User: The target is a DUF1904 domain-containing protein from an unclassified Catenovulum, possibly just one domain of it: MPHLRLYAVSEAVAETLSETLLPELAQLTQSPLEDYNIQLIQSQFYQAGQKSQGNPQVEVLWFERALHIQNKCAKAITNALLPYYENTDIQVAFTVIGHKQYYINGEHF

The starting antibody Fv is: VH: EVQLVQSGAEVKKPGASVKVSCKASGYSFTSSDIYWVRQAPGQGLEWIGEIDPLDGYTNFNEKFKSRATLTVDTSTSTAYLELSSLRSEDTAVYYCARYYYVYYWGQGTLVTVSS VL: DIQMTQSPSSLSASVGDRVTITCKASQNIYMVLAWFQQKPGKAPKGLIRSAKILESGVPSRFSGSGSGTDFTLTISSLQPEDFATYYCQQFWSDYYTFGQGTKVEIK

A model of the two together, with the target as the first chain:
């Protein structure tokens, strides 16, 4: 962990971000690059009773970081998506997971 | 249109301080970091430091850390670099820059330090 | 500090030539590198970010490649307006160091 969940983002963009964005985030958080992945979430958006396109959205599941690191990560994610989604609101949200709430092979941190 | 407009050229004596301004327009000032670079005559680019206008966090090249101050005024969308204890080797063009998926640079500010 | 070494430090080429500039990092910086162009008397201009992503408005004759320690900027068909000095910059460490620059001169 961290896990990046991408909504309303194309597969091609997700693949590119896995090569370019994830190393930048690993540097900003001083974490091993191997801990990072992108999860592309297929989703359908609805608004006013109709299907909608939705805006690009990134949910970051991680262990808590200092606010200035979180701010830099949010900006890095936004900047990585903007070339592909210039006329949209890029949405970034952080979900903090506690160490005892995250398990690998049955053991928590 | 995104613009970074810097203050005018300055001539200073050794030991003085200089404060260079960088006024941003055409975007939300707090959405991007501002970083500062200098270029001595005939030389390459040298990174000085950066500031995040959203929270005031700064990061400096160790070479400048003891003499450089970065600040922002969000009410005027302006970033400032102050460099103290000037020496002749501080003679350079000073640039501000922002990154928002594309790099934007100010026009540069020539600071000349001479006796 | 991460040192960034560009090669060559200068070159001369004709309009239409393929130009290749390299940048070598003293340690692994993954793809956290950008390329800039600077014309005489002007501020630098961004060309490439994340080693290979072309910035908006940059002509398609420019391309970037590489990862880890070895990076390349390529101009597929040199144009008169490409006379400039080119810099790489790493953003992997807390000290965002530039390469020393590569001056491209038109014959």
């Amino acid at each position: 962990m961290p896990h990046l969940r991408l909504y309303a983002v194309s597969e091609a963009v997700a693949e590119t971000l896995s090569e370019t964005l994830l190393p930048e985030l690993a540097q900003l958080t001083q974490s091993p690059l191997e801990d990072y992945n992108i999860q592309l979430i297929q989703s359908q958006f609805y608004q006013a009773g109709q299907k909608s396109q939705g805006n690009p959205q990134v949910e970051v599941l991680w262990f808590e970081r200092a606010l200035h690191i979180q701010n830099k990560c949010a900006k890095a994610i936004t900047n990585a998506l903007l070339p592909y989604y210039e006329n949209t609101d890029i949405q970034v949200a952080f979900t903090v997971i506690g160490h005892k709430q995250y398990y690998i092979n049955g053991e928590h941190f | 249109e995104v613009q970074l407009v810097q203050s005018g050229a300055e001539v200073k004596k050794p030991g003085a301080s200089v404060k260079v301004s960088c006024k941003a327009s055409g975007y939300s000032f707090t959405s991007s970091d501002i970083y500062w670079v200098r270029q001595a005559p005939g030389q390459g680019l040298e990174w000085i430091g950066e500031i995040d206008p959203l929270d005031g966090y700064t990061n400096f090249n160790e070479k400048f850390k003891s003499r450089a101050t970065l600040t922002v005024d969000t009410s005027t969308s302006t970033a400032y670099l102050e460099l103290s204890s000037l020496r002749s080797e501080d003679t350079a063009v000073y640039y501000c820059a922002r990154y928002y998926y594309v790099y934007y640079w100010g026009q540069g500010t020539l600071v000349t330090v001479s006796s | 500090d991460i040192q960034m070494t560009q090669s060559p430090s200068s070159l001369s080429a004709s309009v239409g030539d393929r130009v290749t500039i390299t940048c070598k990092a003293s340690q692994n910086i993954y793809m956290v590198l950008a390329w800039f162009q600077q014309k005489p008397g002007k501020a630098p201009k961004g060309l490439i970010r994340s080693a290979k992503i072309l910035e908006s408005g940059v002509p398609s004759r420019f391309s970037g490649s590489g990862s880890g320690t070895d990076f390349t900027l390529t101009i597929s068909s040199l144009q008169p307006e490409d006379f400039a000095t080119y810099y790489c910059q790493q953003f992997w460490s807390d000290y965002y160091t530039f390469g020393q620059g590569t001056k491209v001169e038109i014959k």

Where does it sit?

Expert: On a mostly helical surface. The heavy chain (HC) faces the target from His68 to Glu86, and the light chain (LC) from Glu19 to Leu33. Antibody residues carry HC or LC and are numbered sequentially along each chain; unlabelled residues are the target's. The structures and binding effects are all computed, not measured, and may be mistaken. Each variant is compared with the template, the best design so far.

User: What do HC V102P and LC W92F do?

Expert: The variant ranks higher and becomes the template. LC Trp92 lies against Gln27 and hydrogen-bonds to it through the backbone. Phenylalanine loses that bond, but its smaller ring rests against Pro23 as well as Gln27. HC residue 102 has no lasting target contact either way, though proline may stiffen CDR-H3. Either substitution could be responsible.

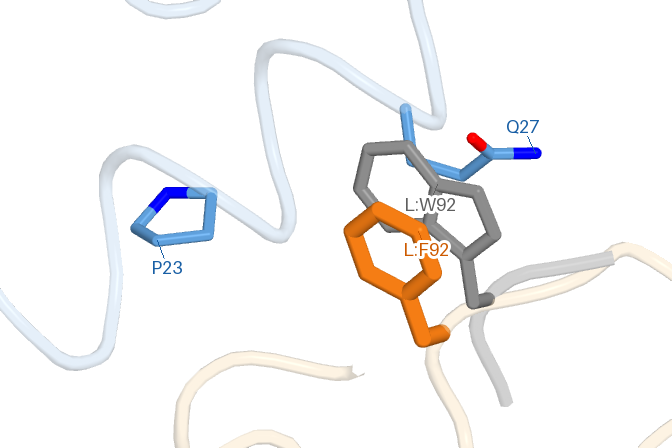
LC W92F beside Pro23 and Gln27, with the old side chain gray, the new one orange and target residues blue. Here and below, any dashes link polar atoms that lie close in one sampled model; some don't hold up in repeat predictions, and the text doesn't count them.

User: And HC D33E with HC Y101F?

Expert: They are predicted to destabilize the complex greatly, and no reliable pose emerges. In the template, HC Asp33 in CDR-H1 forms salt bridges with Lys72 and Lys75. HC Tyr101 in CDR-H3 lies across Leu82, Pro83 and Glu86, hydrogen-bonding to Glu86 and, through its backbone, to Asn79. Glutamate's extra length and phenylalanine's missing hydroxyl are both plausible causes.

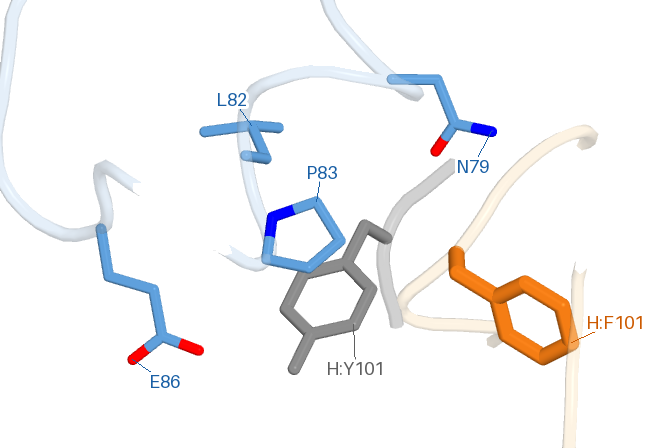
HC Y101F laid onto the template's pose, with Asn79, Leu82, Pro83 and Glu86.

User: How about HC S32A and HC Y101D?

Expert: This variant ranks lower. HC Asp101 keeps the backbone bond to Asn79 but gives up the contacts with Leu82, Pro83 and Glu86. A short acid probably suits neither the nonpolar patch nor the neighboring glutamate. HC residue 32 only grazes Lys75, before and after.

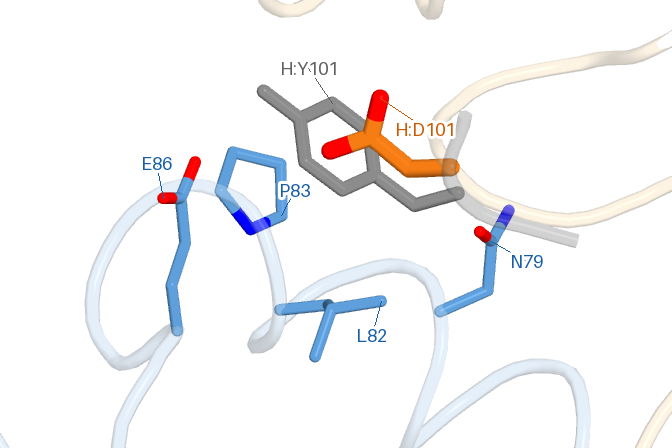
HC Y101D with Asn79, Leu82, Pro83 and Glu86.

User: What about HC L54F and HC D55E in CDR-H2?

Expert: By the model, the variant is much less likely to bind. In the template, HC Leu54 rests against Asn71, while HC Asp55 hydrogen-bonds to Asn71 and touches His68. Both replacements are larger and might crowd this helix, but without a dependable pose that is conjecture.

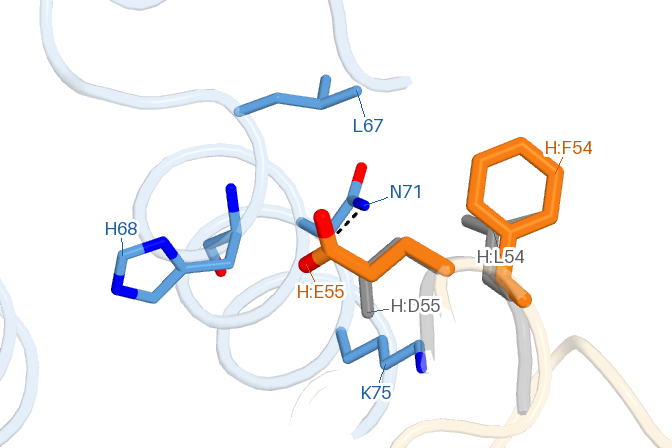
HC D55E and HC L54F near Leu67, His68, Asn71 and Lys75.

User: Suppose we combine HC D55L, LC Y30M and LC S56N.

Expert: The combination is predicted to be strongly deleterious, and its placement is uncertain. Leucine cannot make the side-chain hydrogen bond of HC Asp55 to Asn71, and methionine removes the LC Tyr30 ring that covers Pro23 and Leu33. LC Ser56 only brushes Glu86, making it a less obvious cause.

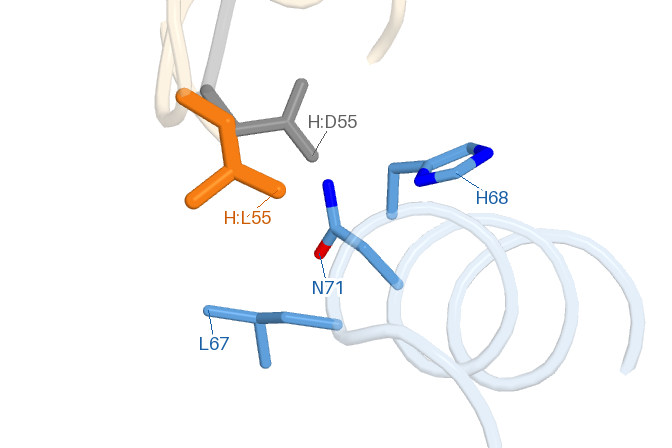
HC D55L near Leu67, His68 and Asn71.

User: How do HC L54I and HC D55S fare?

Expert: They rank below the template. HC Ile54 only skims Asn71 and Lys75, and HC Ser55 hardly reaches His68 or Asn71. HC Asp52 picks up a hydrogen bond to Asn71, but HC Thr30 loses its backbone bond to Lys75. The original pair seems to fit this helix more closely.

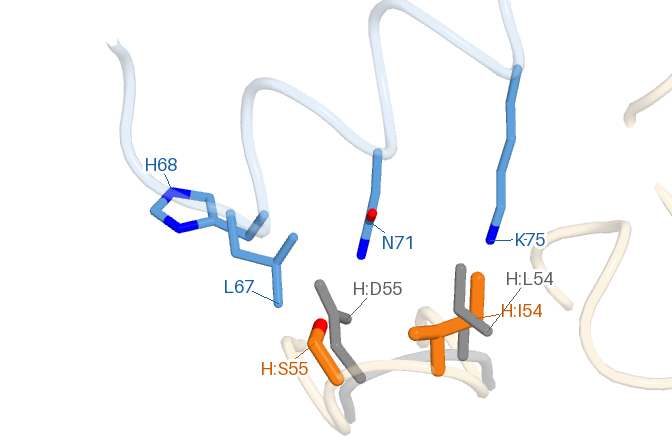
HC D55S and HC L54I near Leu67, His68, Asn71 and Lys75.

User: What happens with HC S31R, HC Y101S and LC I53F?

Expert: A large destabilization is predicted. HC Ser101 loses tyrosine's hydrogen bonds and only brushes Asn79, Leu82 and Pro83, while HC Tyr100 trades Thr78 and Leu82 for Asn79. LC Phe53 settles against Thr16, which isoleucine only grazes, and HC Arg31 stays as marginal to Lys75 as serine. The loosened CDR-H3 is the likeliest explanation.

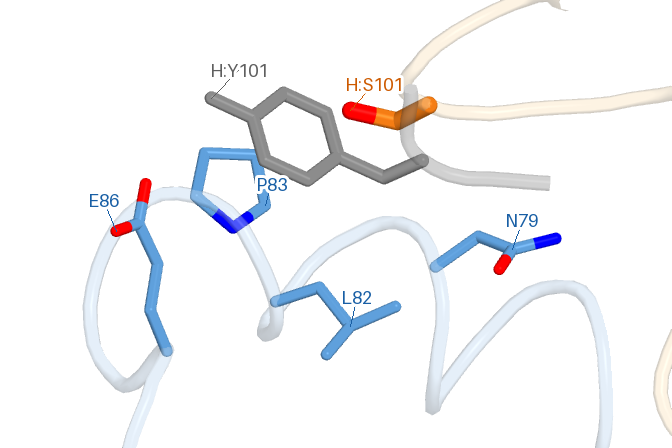
HC Y101S with Asn79, Leu82, Pro83 and Glu86.

User: And HC Y100Q with LC F91W?

Expert: The pair is predicted to be beneficial, so both enter the template. HC Gln100 keeps tyrosine's contact with Leu82 and exchanges Thr78 for Asn79, a polar neighbor that may suit its amide. LC residue 91 has no persistent target contact with either ring, and LC Phe92 leaves Pro23. These contacts do not clearly explain the gain.

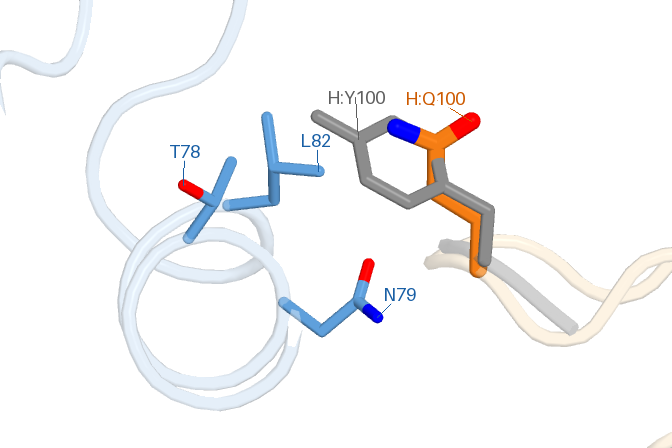
HC Y100Q with Thr78, Asn79 and Leu82.

User: What of HC Y101T, LC K52R and LC I53F?

Expert: That variant ranks far lower. HC Thr101 touches Asn79 and Pro83 but lacks tyrosine's hydrogen bonds and its reach to Leu82 and Glu86. LC Arg52 preserves lysine's salt bridge with Glu19. LC Ile53 now rests on Pro83 in the template, whereas phenylalanine meets Thr16, so that change may also contribute.

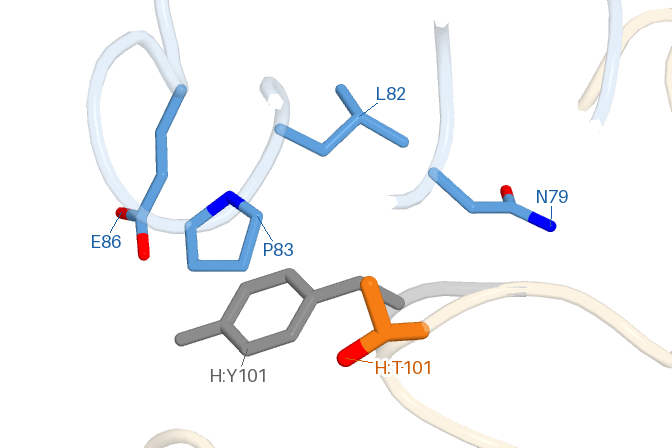
HC Y101T with Asn79, Leu82, Pro83 and Glu86.

User: What do HC T30S and HC D33N do?

Expert: Together they are predicted to be neutral, and the template stays. HC Ser30 retains the backbone bond to Lys75. HC Asn33 replaces the salt bridges to Lys72 and Lys75 with a hydrogen bond to Lys75. Meanwhile, LC Tyr96 gains a hydrogen bond to Lys72 and HC Leu54 meets Lys75, perhaps offsetting the lost charge.

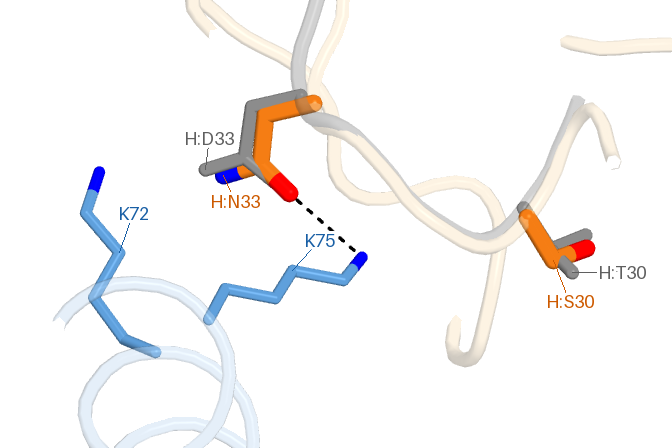
HC D33N and HC T30S with Lys72 and Lys75.

User: And HC D33H with HC L54V?

Expert: The model makes binding far less likely. HC His33 lies against both lysines without aspartate's salt bridges. The shorter HC Val54 scarcely reaches Asn71, and the HC Thr30 bond to Lys75 disappears. Since asparagine appears tolerable at HC 33, histidine's bulk or the smaller valine may matter more than charge alone.

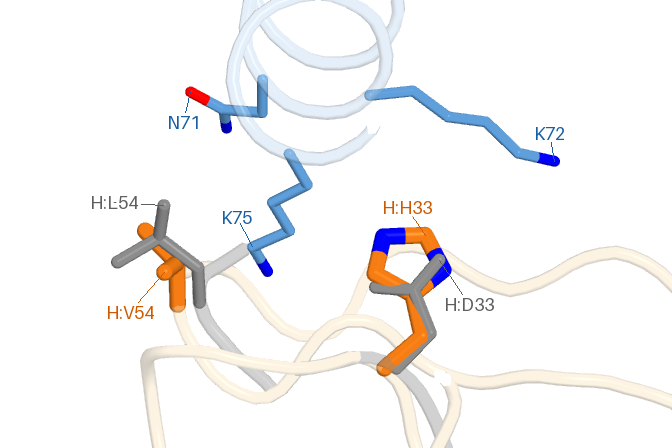
HC D33H and HC L54V with Asn71, Lys72 and Lys75.

User: What if HC D33H is paired with HC Y101H?

Expert: This is predicted to be highly deleterious. HC His33 touches only Lys72, with no salt bridge. HC His101 keeps the Asn79 backbone bond and covers Leu82 and Pro83, but loses Glu86, possibly because it is shorter than tyrosine. The two effects cannot be separated.

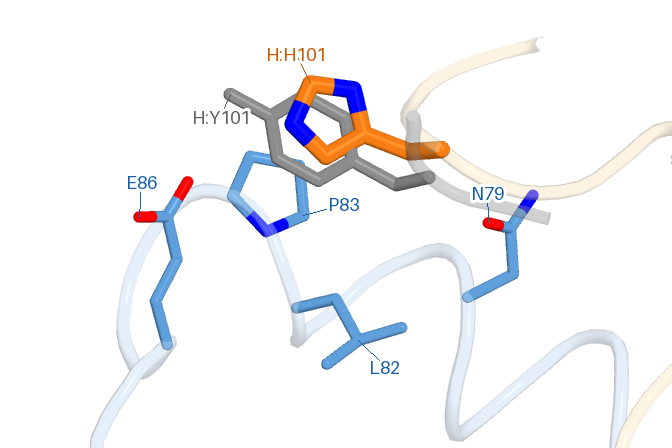
HC Y101H with Asn79, Leu82, Pro83 and Glu86.

User: How about HC S32A, LC V32M and LC F92G?

Expert: These are predicted to stabilize the complex, and all three join the template. LC Val32 touches Glu24, and the longer methionine reaches Pro23 too. LC Gly92 gives up most of phenylalanine's contact with Gln27, while LC Trp91 comes against Glu24. Removing one ring may let its neighbors settle onto the helix. HC Ala32, like serine, only grazes Lys75.

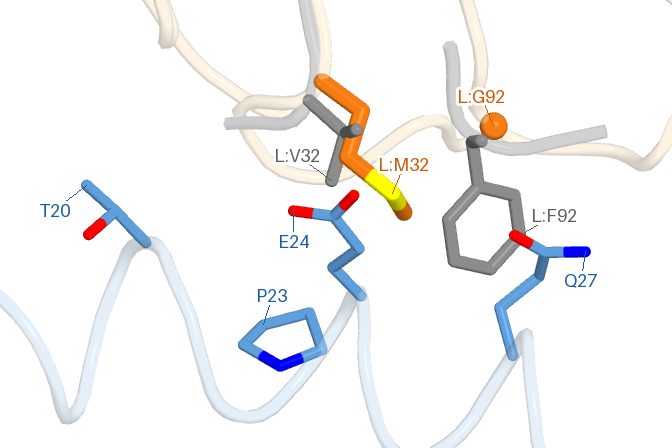
LC V32M and LC F92G with Thr20, Pro23, Glu24 and Gln27.

User: What about HC L54E and HC Y101S?

Expert: The variant ranks much lower. HC Glu54 trades leucine's contact with Asn71 for a salt bridge to Lys75. HC Ser101 keeps only the backbone bond to Asn79. The new charge pair apparently cannot make up for the lost contacts.

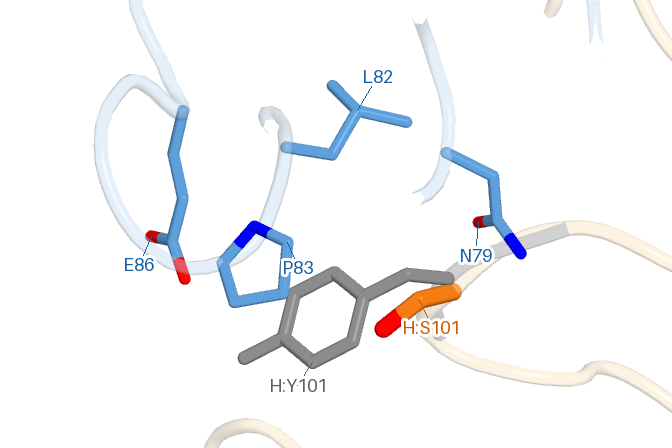
HC Y101S beside Asn79, Leu82, Pro83 and Glu86.

User: And HC S31Y, HC D52R and LC Y30G?

Expert: They are predicted to destabilize the complex severely, leaving no trustworthy pose. Arginine puts a positive charge where HC Asp52 pairs with Lys75, which probably causes repulsion. Glycine removes the LC Tyr30 ring from Pro23 and Leu33, and tyrosine adds bulk where HC Ser31 just brushes Lys75.

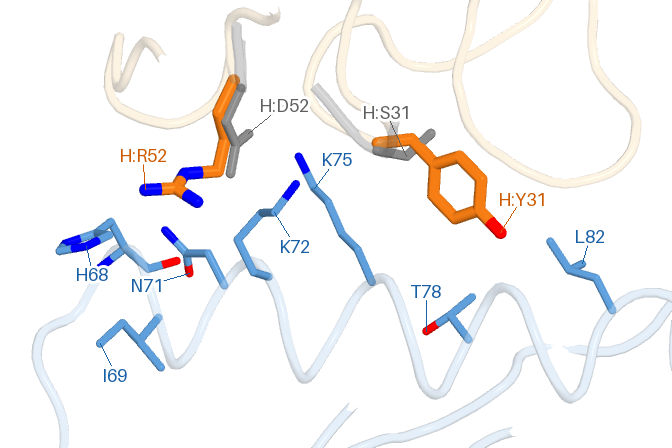
HC D52R and HC S31Y laid onto the template's pose, near His68, Asn71, Lys72 and Lys75.

User: Which design comes out best?

Expert: The current template, which ranks far above the start and has a confidently predicted interface. Relative to the start, it carries HC S32A, Y100Q and V102P, and LC V32M, F91W and W92G: VH: EVQLVQSGAEVKKPGASVKVSCKASGYSFTSADIYWVRQAPGQGLEWIGEIDPLDGYTNFNEKFKSRATLTVDTSTSTAYLELSSLRSEDTAVYYCARYQYPYYWGQGTLVTVSS VL: DIQMTQSPSSLSASVGDRVTITCKASQNIYMMLAWFQQKPGKAPKGLIRSAKILESGVPSRFSGSGSGTDFTLTISSLQPEDFATYYCQQWGSDYYTFGQGTKVEIK

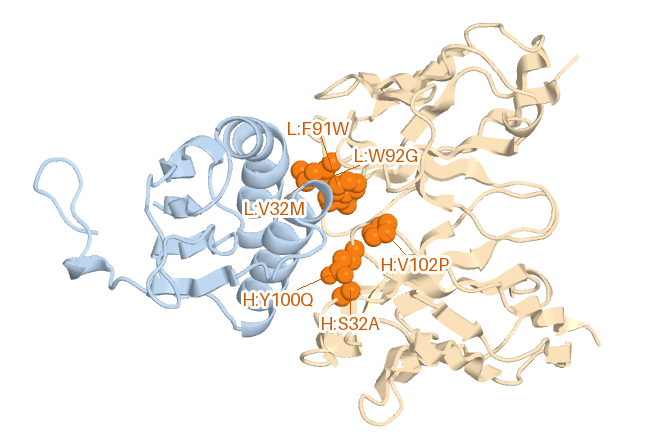
The final complex, with the target pale blue, the binder pale orange and side chains that differ from the start as orange spheres.

User: So what does this target want from a binder?

Expert: The predictions favor acidic side chains around Lys72 and Lys75, supplied by HC Asp33, Glu50 and Asp52, although asparagine seems acceptable at HC 33. Beside Asn71 and His68, they favor HC Leu54 and Asp55, with HC Tyr57 against His68. At HC 101 they favor tyrosine, whose ring covers Leu82 and Pro83 and whose hydroxyl can reach Glu86; every variant replacing it ranks lower.

On the light chain, the favored arrangement has LC Tyr30 over Pro23 and Leu33, and a positive LC residue 52 opposite Glu19. LC Met32 and Trp91 lie against the Pro23 and Glu24 region, with room left by LC Gly92.

The predictions argue against histidine at HC 33, a positive charge at HC 52, reshaping HC 54 and 55, and losing either HC Tyr101 or LC Tyr30. Because substitutions always come in groups here, each individual preference remains an inference.